A binder for this site on the Mesorhizobium invasion associated locus B family protein faces mixed chemistry. One loop presents two adjacent, greasy leucines amid polar backbone groups, while the surrounding loops and strands carry arginines, small hydroxyl side chains and an aspartate.

The target sequence is: MRVFVELRRAAATGFFLALACGAAGAGTDNWRFDTGNDGLVTASVYATNKLITGGGALSYSPVLTIACRADGEPAWTEWLQLNDAVSASRRITMSVAIDGSGKFDESWSVGTRGRVLMRDGADGIKRLVPANRLLLSWRFGLLSGRGQADFDLAGFGEAVSQIAGSCKTDPP

The starting design, a helical minibinder of 74 residues, is: QSRAEIKAEVQEDHRNEIVSLGLPIKELIAYMEINLAELKEEVADPGADLETQVQYEVFQEFYAIFIAIDAAQQ

This is the structural model for those sequences.
Amino acid sequence: MRVFVELRRAAATGFFLALACGAAGAGTDNWRFDTGNDGLVTASVYATNKLITGGGALSYSPVLTIACRADGEPAWTEWLQLNDAVSASRRITMSVAIDGSGKFDESWSVGTRGRVLMRDGADGIKRLVPANRLLLSWRFGLLSGRGQADFDLAGFGEAVSQIAGSCKTDPP
Amino acid sequence: QSRAEIKAEVQEDHRNEIVSLGLPIKELIAYMEINLAELKEEVADPGADLETQVQYEVFQEFYAIFIAIDAAQQ
């Protein structure tokens, strides 16, 4: 069962996806696919680690989503979905390591209510296609400290190809 | 974006964070001390960007304010 909030035109209104069930099995089975009414096509995967909410009562796995919008020219975005809000209102520095490489920084935008972090552009997808592992780290706030999310990208290339097909474009 | 604009955004974001957490002042100060130590190490990295440097500056300023408030309540 999938509990994805429709994020489509919602880039301006905020991206809220809720995954009601955890990742199943290995390989491409971990990817959840969805198509919104506005032509937004997504694939999502849970992080392999969990974060503890600020209250400490609940844990959750952050979600990585790749999205393609077929309405007009294809537009690619990737999201990180969180249960806690970041304090930054517009932009955040994302520390990125791909396949255990040295860390490098990217500038990601902050979605509505601070619970979605986004990177626009096909180049964001391209950099992950050959990768097996993605480690993301960000600061929730000056008081709240840092978070991190570790993603197993098994099946990522296949997921990209599948959503590109649905988006009527070549994979990036 | 100028340094001054970055600083204003960081100040507003941090103010909102403090309000949303609603911690008693002594708990707030304890969290500030932990996070200041971590941020100090981040800003010491030669590759630290301007935003990180501004974050450290702003956090130090807020810390000084809350230390003074706590001292005045003794």
């Amino acid at each position: 069962m999938r509990v994805f909030v429709e994020l489509r035109r919602a880039a301006a209104t905020g991206f809220f996806l809720a995954l009601a069930c955890g990742a199943a099995g290995a390989g491409t089975d971990n990817w959840r696919f969805d198509t919104g009414n506005d032509g937004l096509v997504t694939a999502s995967v849970y992080a392999t680690n969990k974060l503890i909410t600020g209250g400490g009562a609940l844990s959750y796995s952050p979600v990585l989503t790749i999205a393609c919008r077929a309405d007009g020219e294809p537009a690619w975005t990737e999201w990180l979905q969180l249960n806690d809000a970041v304090s930054a209102s517009r932009r955040i520095t994302m520390s990125v390591a791909i396949d255990g490489s040295g860390k490098f920084d990217e500038s990601w935008s902050v979605g509505t209510r601070g619970r979605v972090l986004m990177r626009d552009g096909a180049d964001g997808i391209k950099r992950l296609v050959p990768a097996n592992r993605l480690l993301l780290s960000w600061r929730f706030g000056l008081l709240s400290g840092r978070g991190q999310a570790d993603f197993d990208l098994a099946g990522f290339g296949e997921a990209v190809s599948q959503i590109a097909g649905s988006c009527k474009t070549d994979p990036p | 974006q100028s340094r001054a604009e970055i600083k204003a955004e960081v100040q507003e974001d941090h103010r909102n964070e403090i309000v949303s957490l609603g911690l008693p002042i002594k708990e707030l100060i304890a969290y500030m001390e932990i996070n200041l130590a971590e941020l100090k190490e981040e800003v010491a990295d030669p590759g630290a960007d301007l935003e990180t440097q501004v974050q450290y500056e702003v956090f130090q300023e807020f810390y000084a304010i809350f230390i003074a408030i706590d001292a005045a309540q003794q």

All structures and changes in binding here come from computation, not experiment. Each variant is compared with the baseline, the best design up to that point.

## E17L

By the model's reckoning, the E17L variant is a far weaker binder than the baseline. In helix 1, E17 rests against target S87, G141 and L143, and hydrogen-bonds to the S144 side chain and the backbone of L142, L143 and S144. The variant cannot be placed reliably, probably because leucine can make none of these bonds.

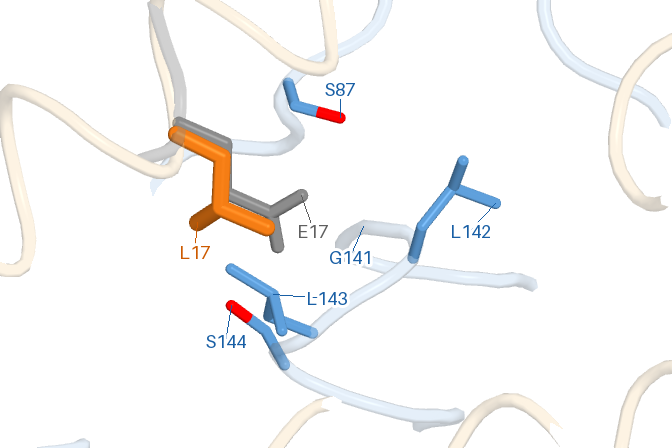
E17L laid onto the earlier pose, with the old side chain gray, the new one orange, and target S87 and G141 to S144 blue. The close-ups each come from a single predicted structure, whose polar contacts are dashed; the description keeps to bonds found in a majority of the models.

## H14R

On this prediction, H14R would make binding weaker. H14, also in helix 1, lies against target L142 and L143. No dependable pose emerges with arginine, but a long, charged side chain may be a poor neighbor for those leucines.

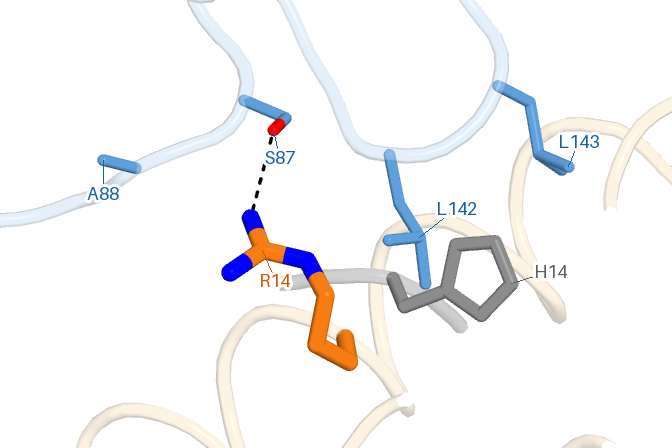
H14R beside target S87, A88, L142 and L143.

## N35L

With N35L installed, the binder is expected to prove far inferior. From helix 2, N35 touches both target leucines and hydrogen-bonds to the L143 backbone. The variant's placement is uncertain, though the result suggests that this position needs a polar group to meet the loop's backbone.

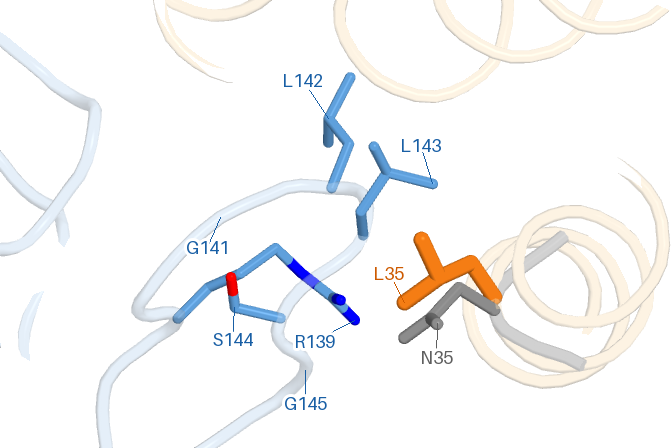
N35L laid onto the earlier pose, with target R139 and G141 to G145.

## E51R

Following E51R, the modelled complex shows greatly improved binding. In helix 3, E51 hydrogen-bonds to target T93, whereas arginine lies against R91 and I92. Elsewhere, binder D13 and N35 gain bonds to the backbone of target S89 and G145, respectively, and E17 reaches target L142. Arginine's long chain may seat the whole interface better. This variant becomes the baseline.

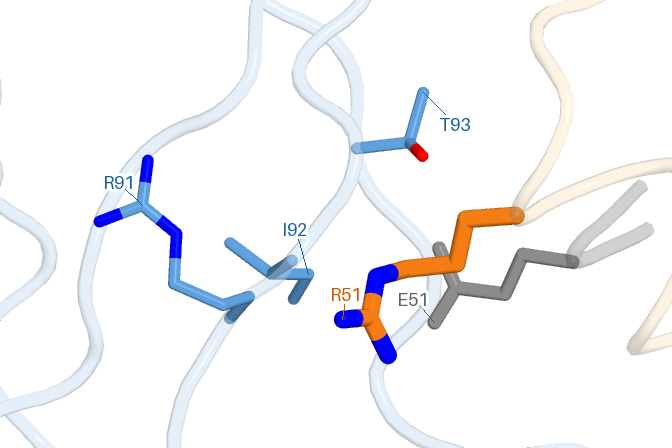
E51R with target R91, I92 and T93.

## R51V

The binder bearing R51V is predicted to stick to the target worse than the baseline. Valine gives up target R91 and I92 and only grazes T93, while binder D49 loses contacts with T93 and D105. Binder I18 now meets target L143, but valine seems too short to support the strand contacts, so R51 stays.

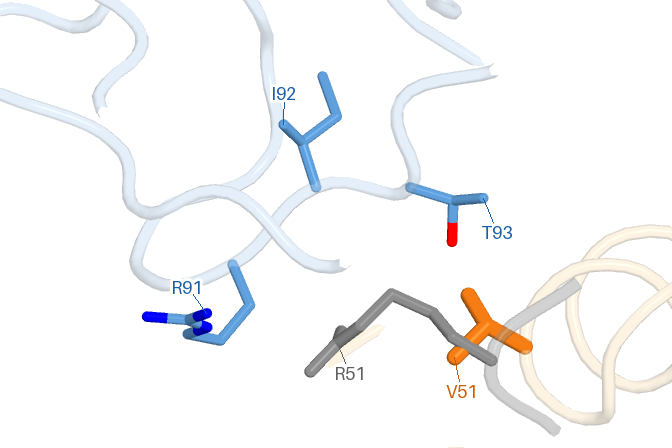
R51V with target R91, I92 and T93.

## D49H

The model rates D49H a weaker binder than the baseline. D49, in a binder loop, touches target T93 and D105, hydrogen-bonding to T93 and, through its own backbone, to D105. Histidine removes the like charge beside D105 and reaches E106, but loses the T93 bond, which may be part of the cost.

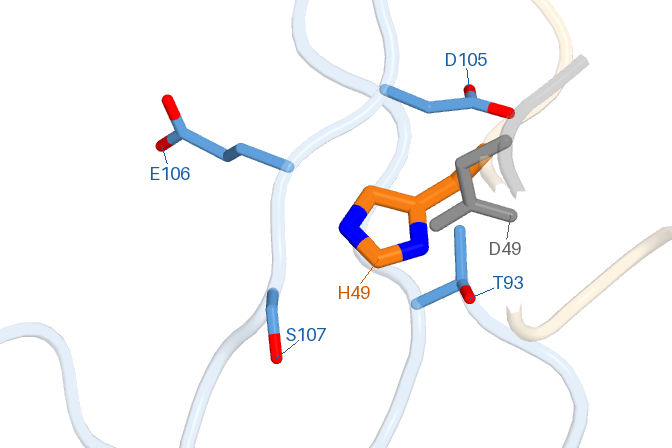
D49H near target T93, D105, E106 and S107.

## D49S

According to the prediction, D49S would weaken binding. Serine keeps the hydrogen bonds to target T93 and D105 but no longer nestles against T93. Hydrogen bonding alone therefore seems insufficient here.

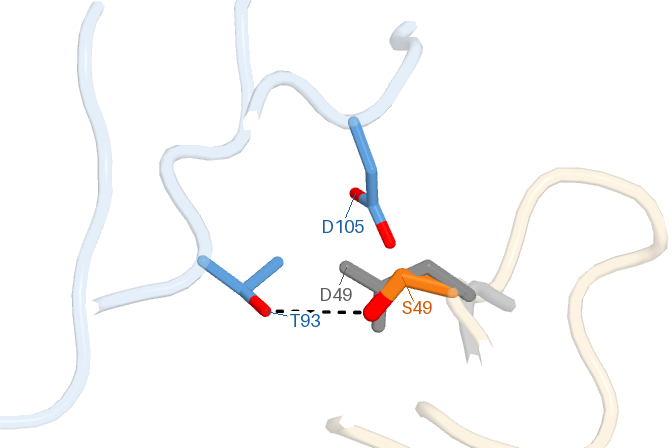
D49S with target T93 and D105.

## D49E

With D49E in place, the model expects an inferior binder. Glutamate keeps the charge and the T93 bond, but shifts to target S107, losing the close fit against T93 and D105 and the bond to D105. Aspartate's length apparently lets it bond and pack at once, and D49 is retained.

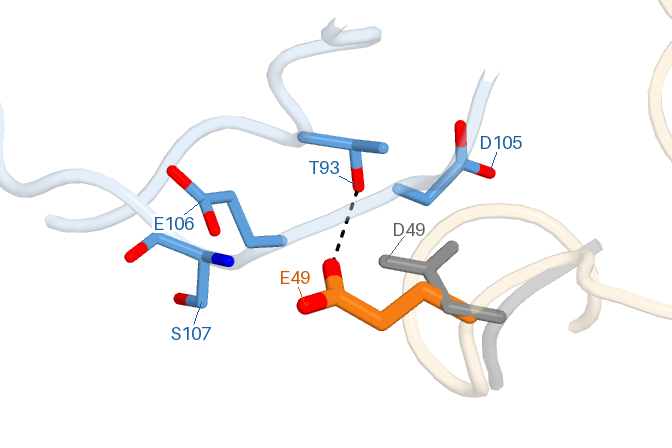
D49E near target T93, D105, E106 and S107.

## E9H

Following E9H, the complex shows impaired binding in the model. E9, in helix 1, forms a salt bridge with target R90, which histidine merely touches. Binder E12 takes up a bridge to R90, but apparently does not make up for the original pairing.

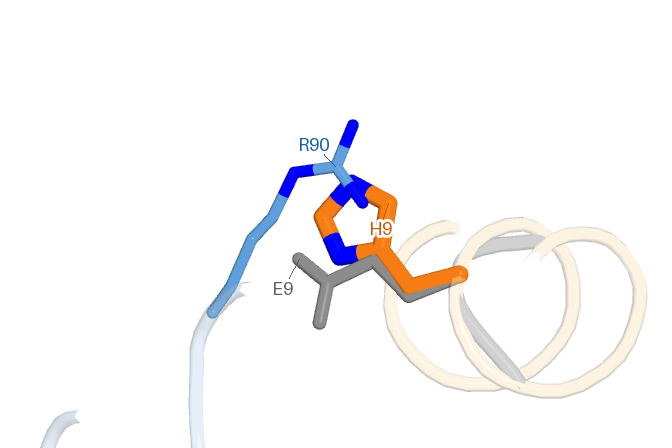
E9H and target R90, with the old binder laid onto the new pose.

## Y31R

The binder bearing Y31R is computed to hold the target better than the baseline. In helix 2, tyrosine scarcely reaches target L143, whereas arginine hydrogen-bonds to its backbone. That bond plausibly outweighs what is lost at L143: the contact from binder L28 and the hydrogen bond from N35. Y31R joins E51R in the baseline.

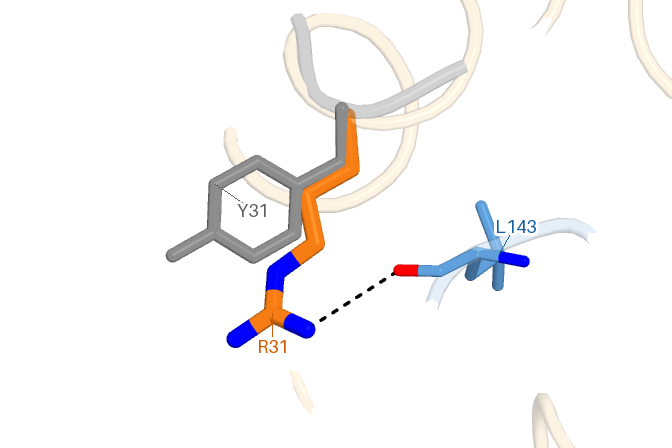
Y31R beside target L143.

## D13E

By the model's estimate, D13E binds more weakly than the baseline. D13, in helix 1, touches target A88 and S89 and bonds to both the side chain and backbone of S89. Glutamate preserves all this and adds S87, but binder E9 and R51 lose their packing against target R90 and I92, respectively. The extra length may disturb the neighboring fit.

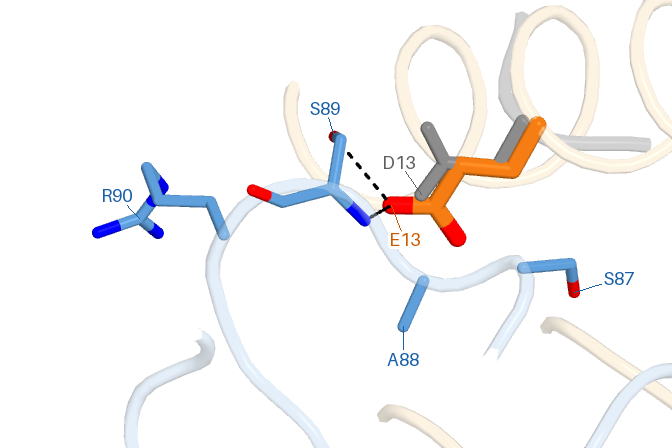
D13E with target S87, A88, S89 and R90.

## H14L

On this prediction, H14L would leave binding about the same. Leucine covers target L142 and L143 as histidine does. Binder L28 and R31 gain contact with L143, while D13 and E17 lose some packing. Histidine's ring thus appears dispensable, but with no clear gain the baseline keeps it.

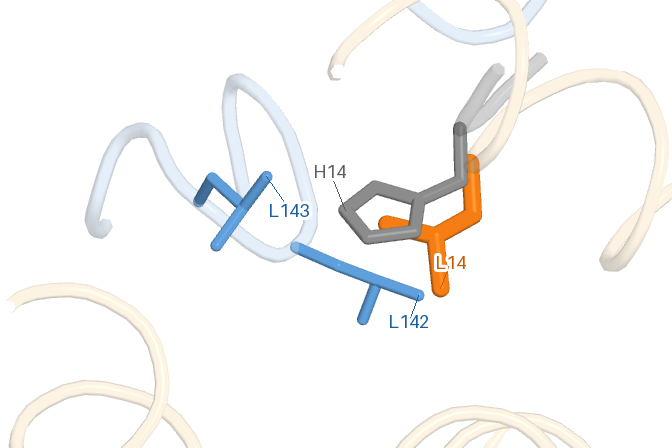
H14L beside target L142 and L143.

## F59L

With F59L installed, the binder is predicted to prove superior. In helix 3, phenylalanine touches target L142 and L143, and leucine only L142. However, binder R31 now settles against L143, N35 bonds to the L142 backbone, and L39 meets target R139. The smaller side chain may let helix 2 fit more closely. F59L is carried forward.

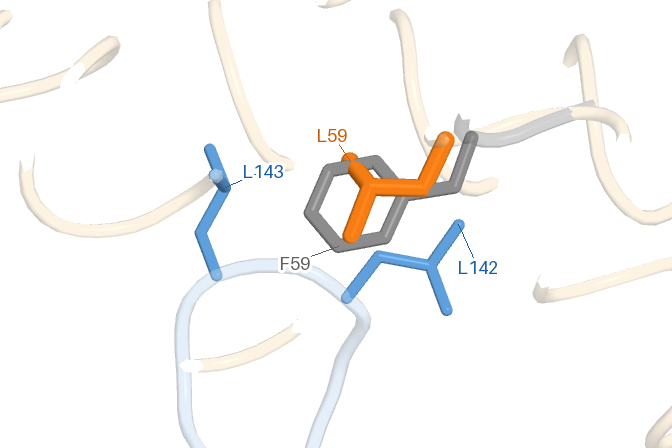
F59L beside target L142 and L143.

## L21M

Following L21M, computed binding is essentially unchanged. Either side chain reaches target L143 from helix 1, suggesting that this hydrophobic contact tolerates some variation in shape. L21 stays.

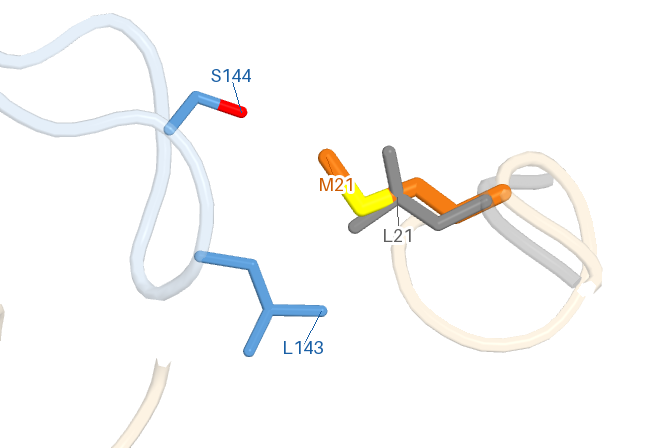
L21M near target L143 and S144.

## E42R

The binder bearing E42R is expected to stick about as well as the baseline. E42, in helix 2, forms salt bridges with target R139 and R146. Arginine sits near those like charges but bridges to target D105, while binder E38 gains contact with R146. The changes may roughly cancel, and E42 is kept.

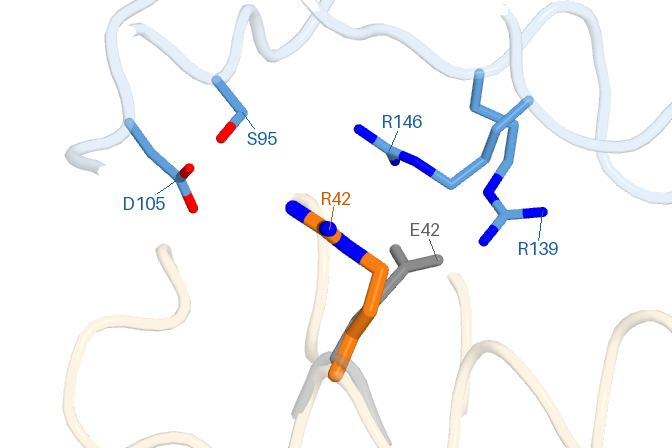
E42R with target S95, D105, R139 and R146.

## H14T

By the model's reckoning, H14T is about as good a binder as the baseline. Threonine touches target L142 but not L143, and binder E17 loses its packing on L142. Binder I18 and L28 gain contact with L143, perhaps compensating. The baseline stands.

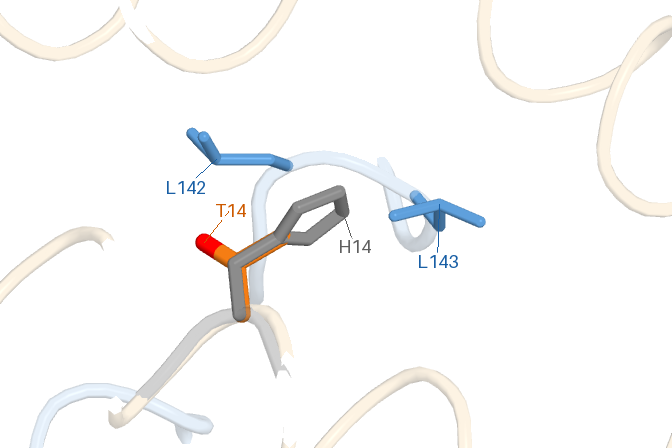
H14T beside target L142 and L143.

## What the target wants

The best design overall is Y31R/E51R/F59L, predicted with a confident interface to bind far better than the start.

Its sequence is: QSRAEIKAEVQEDHRNEIVSLGLPIKELIARMEINLAELKEEVADPGADLRTQVQYEVLQEFYAIFIAIDAAQQ

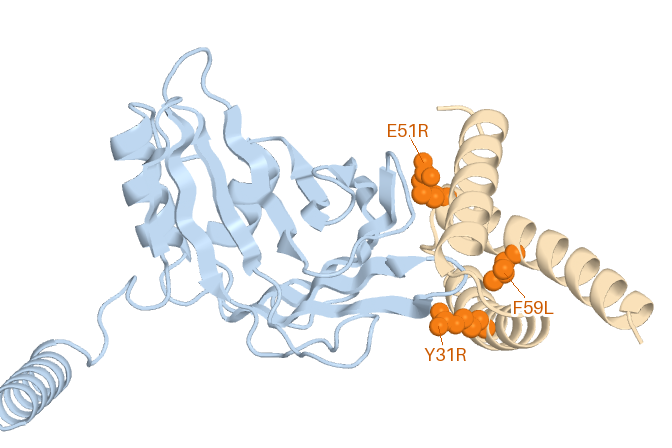
The final complex, with the target pale blue, the binder pale orange and the side chains that differ from the start as orange spheres.

The predictions favor a binder that surrounds target L142 and L143 while hydrogen-bonding to their loop's backbone. Binder E17, N35 and R31 supply those bonds, and replacing either of the first two with leucine is especially costly. Around them, the model prefers leucine to phenylalanine at 59, accepts leucine or methionine at 21, and tolerates histidine, leucine or threonine at 14, but disfavors arginine there.

Beyond that loop, the predictions favor glutamate at 9 to pair with target R90, and a long arginine at 51, over glutamate or valine, to lie along R91 and I92. Aspartate suits 13, against target S89, and 49, against T93 and D105, and even lengthening it to glutamate is disfavored at both. Position 42 accepts either glutamate or arginine. Charge alone is a poor guide, since both D49 and R51 are favored despite like charges nearby, so a side chain's reach and fit deserve as much attention.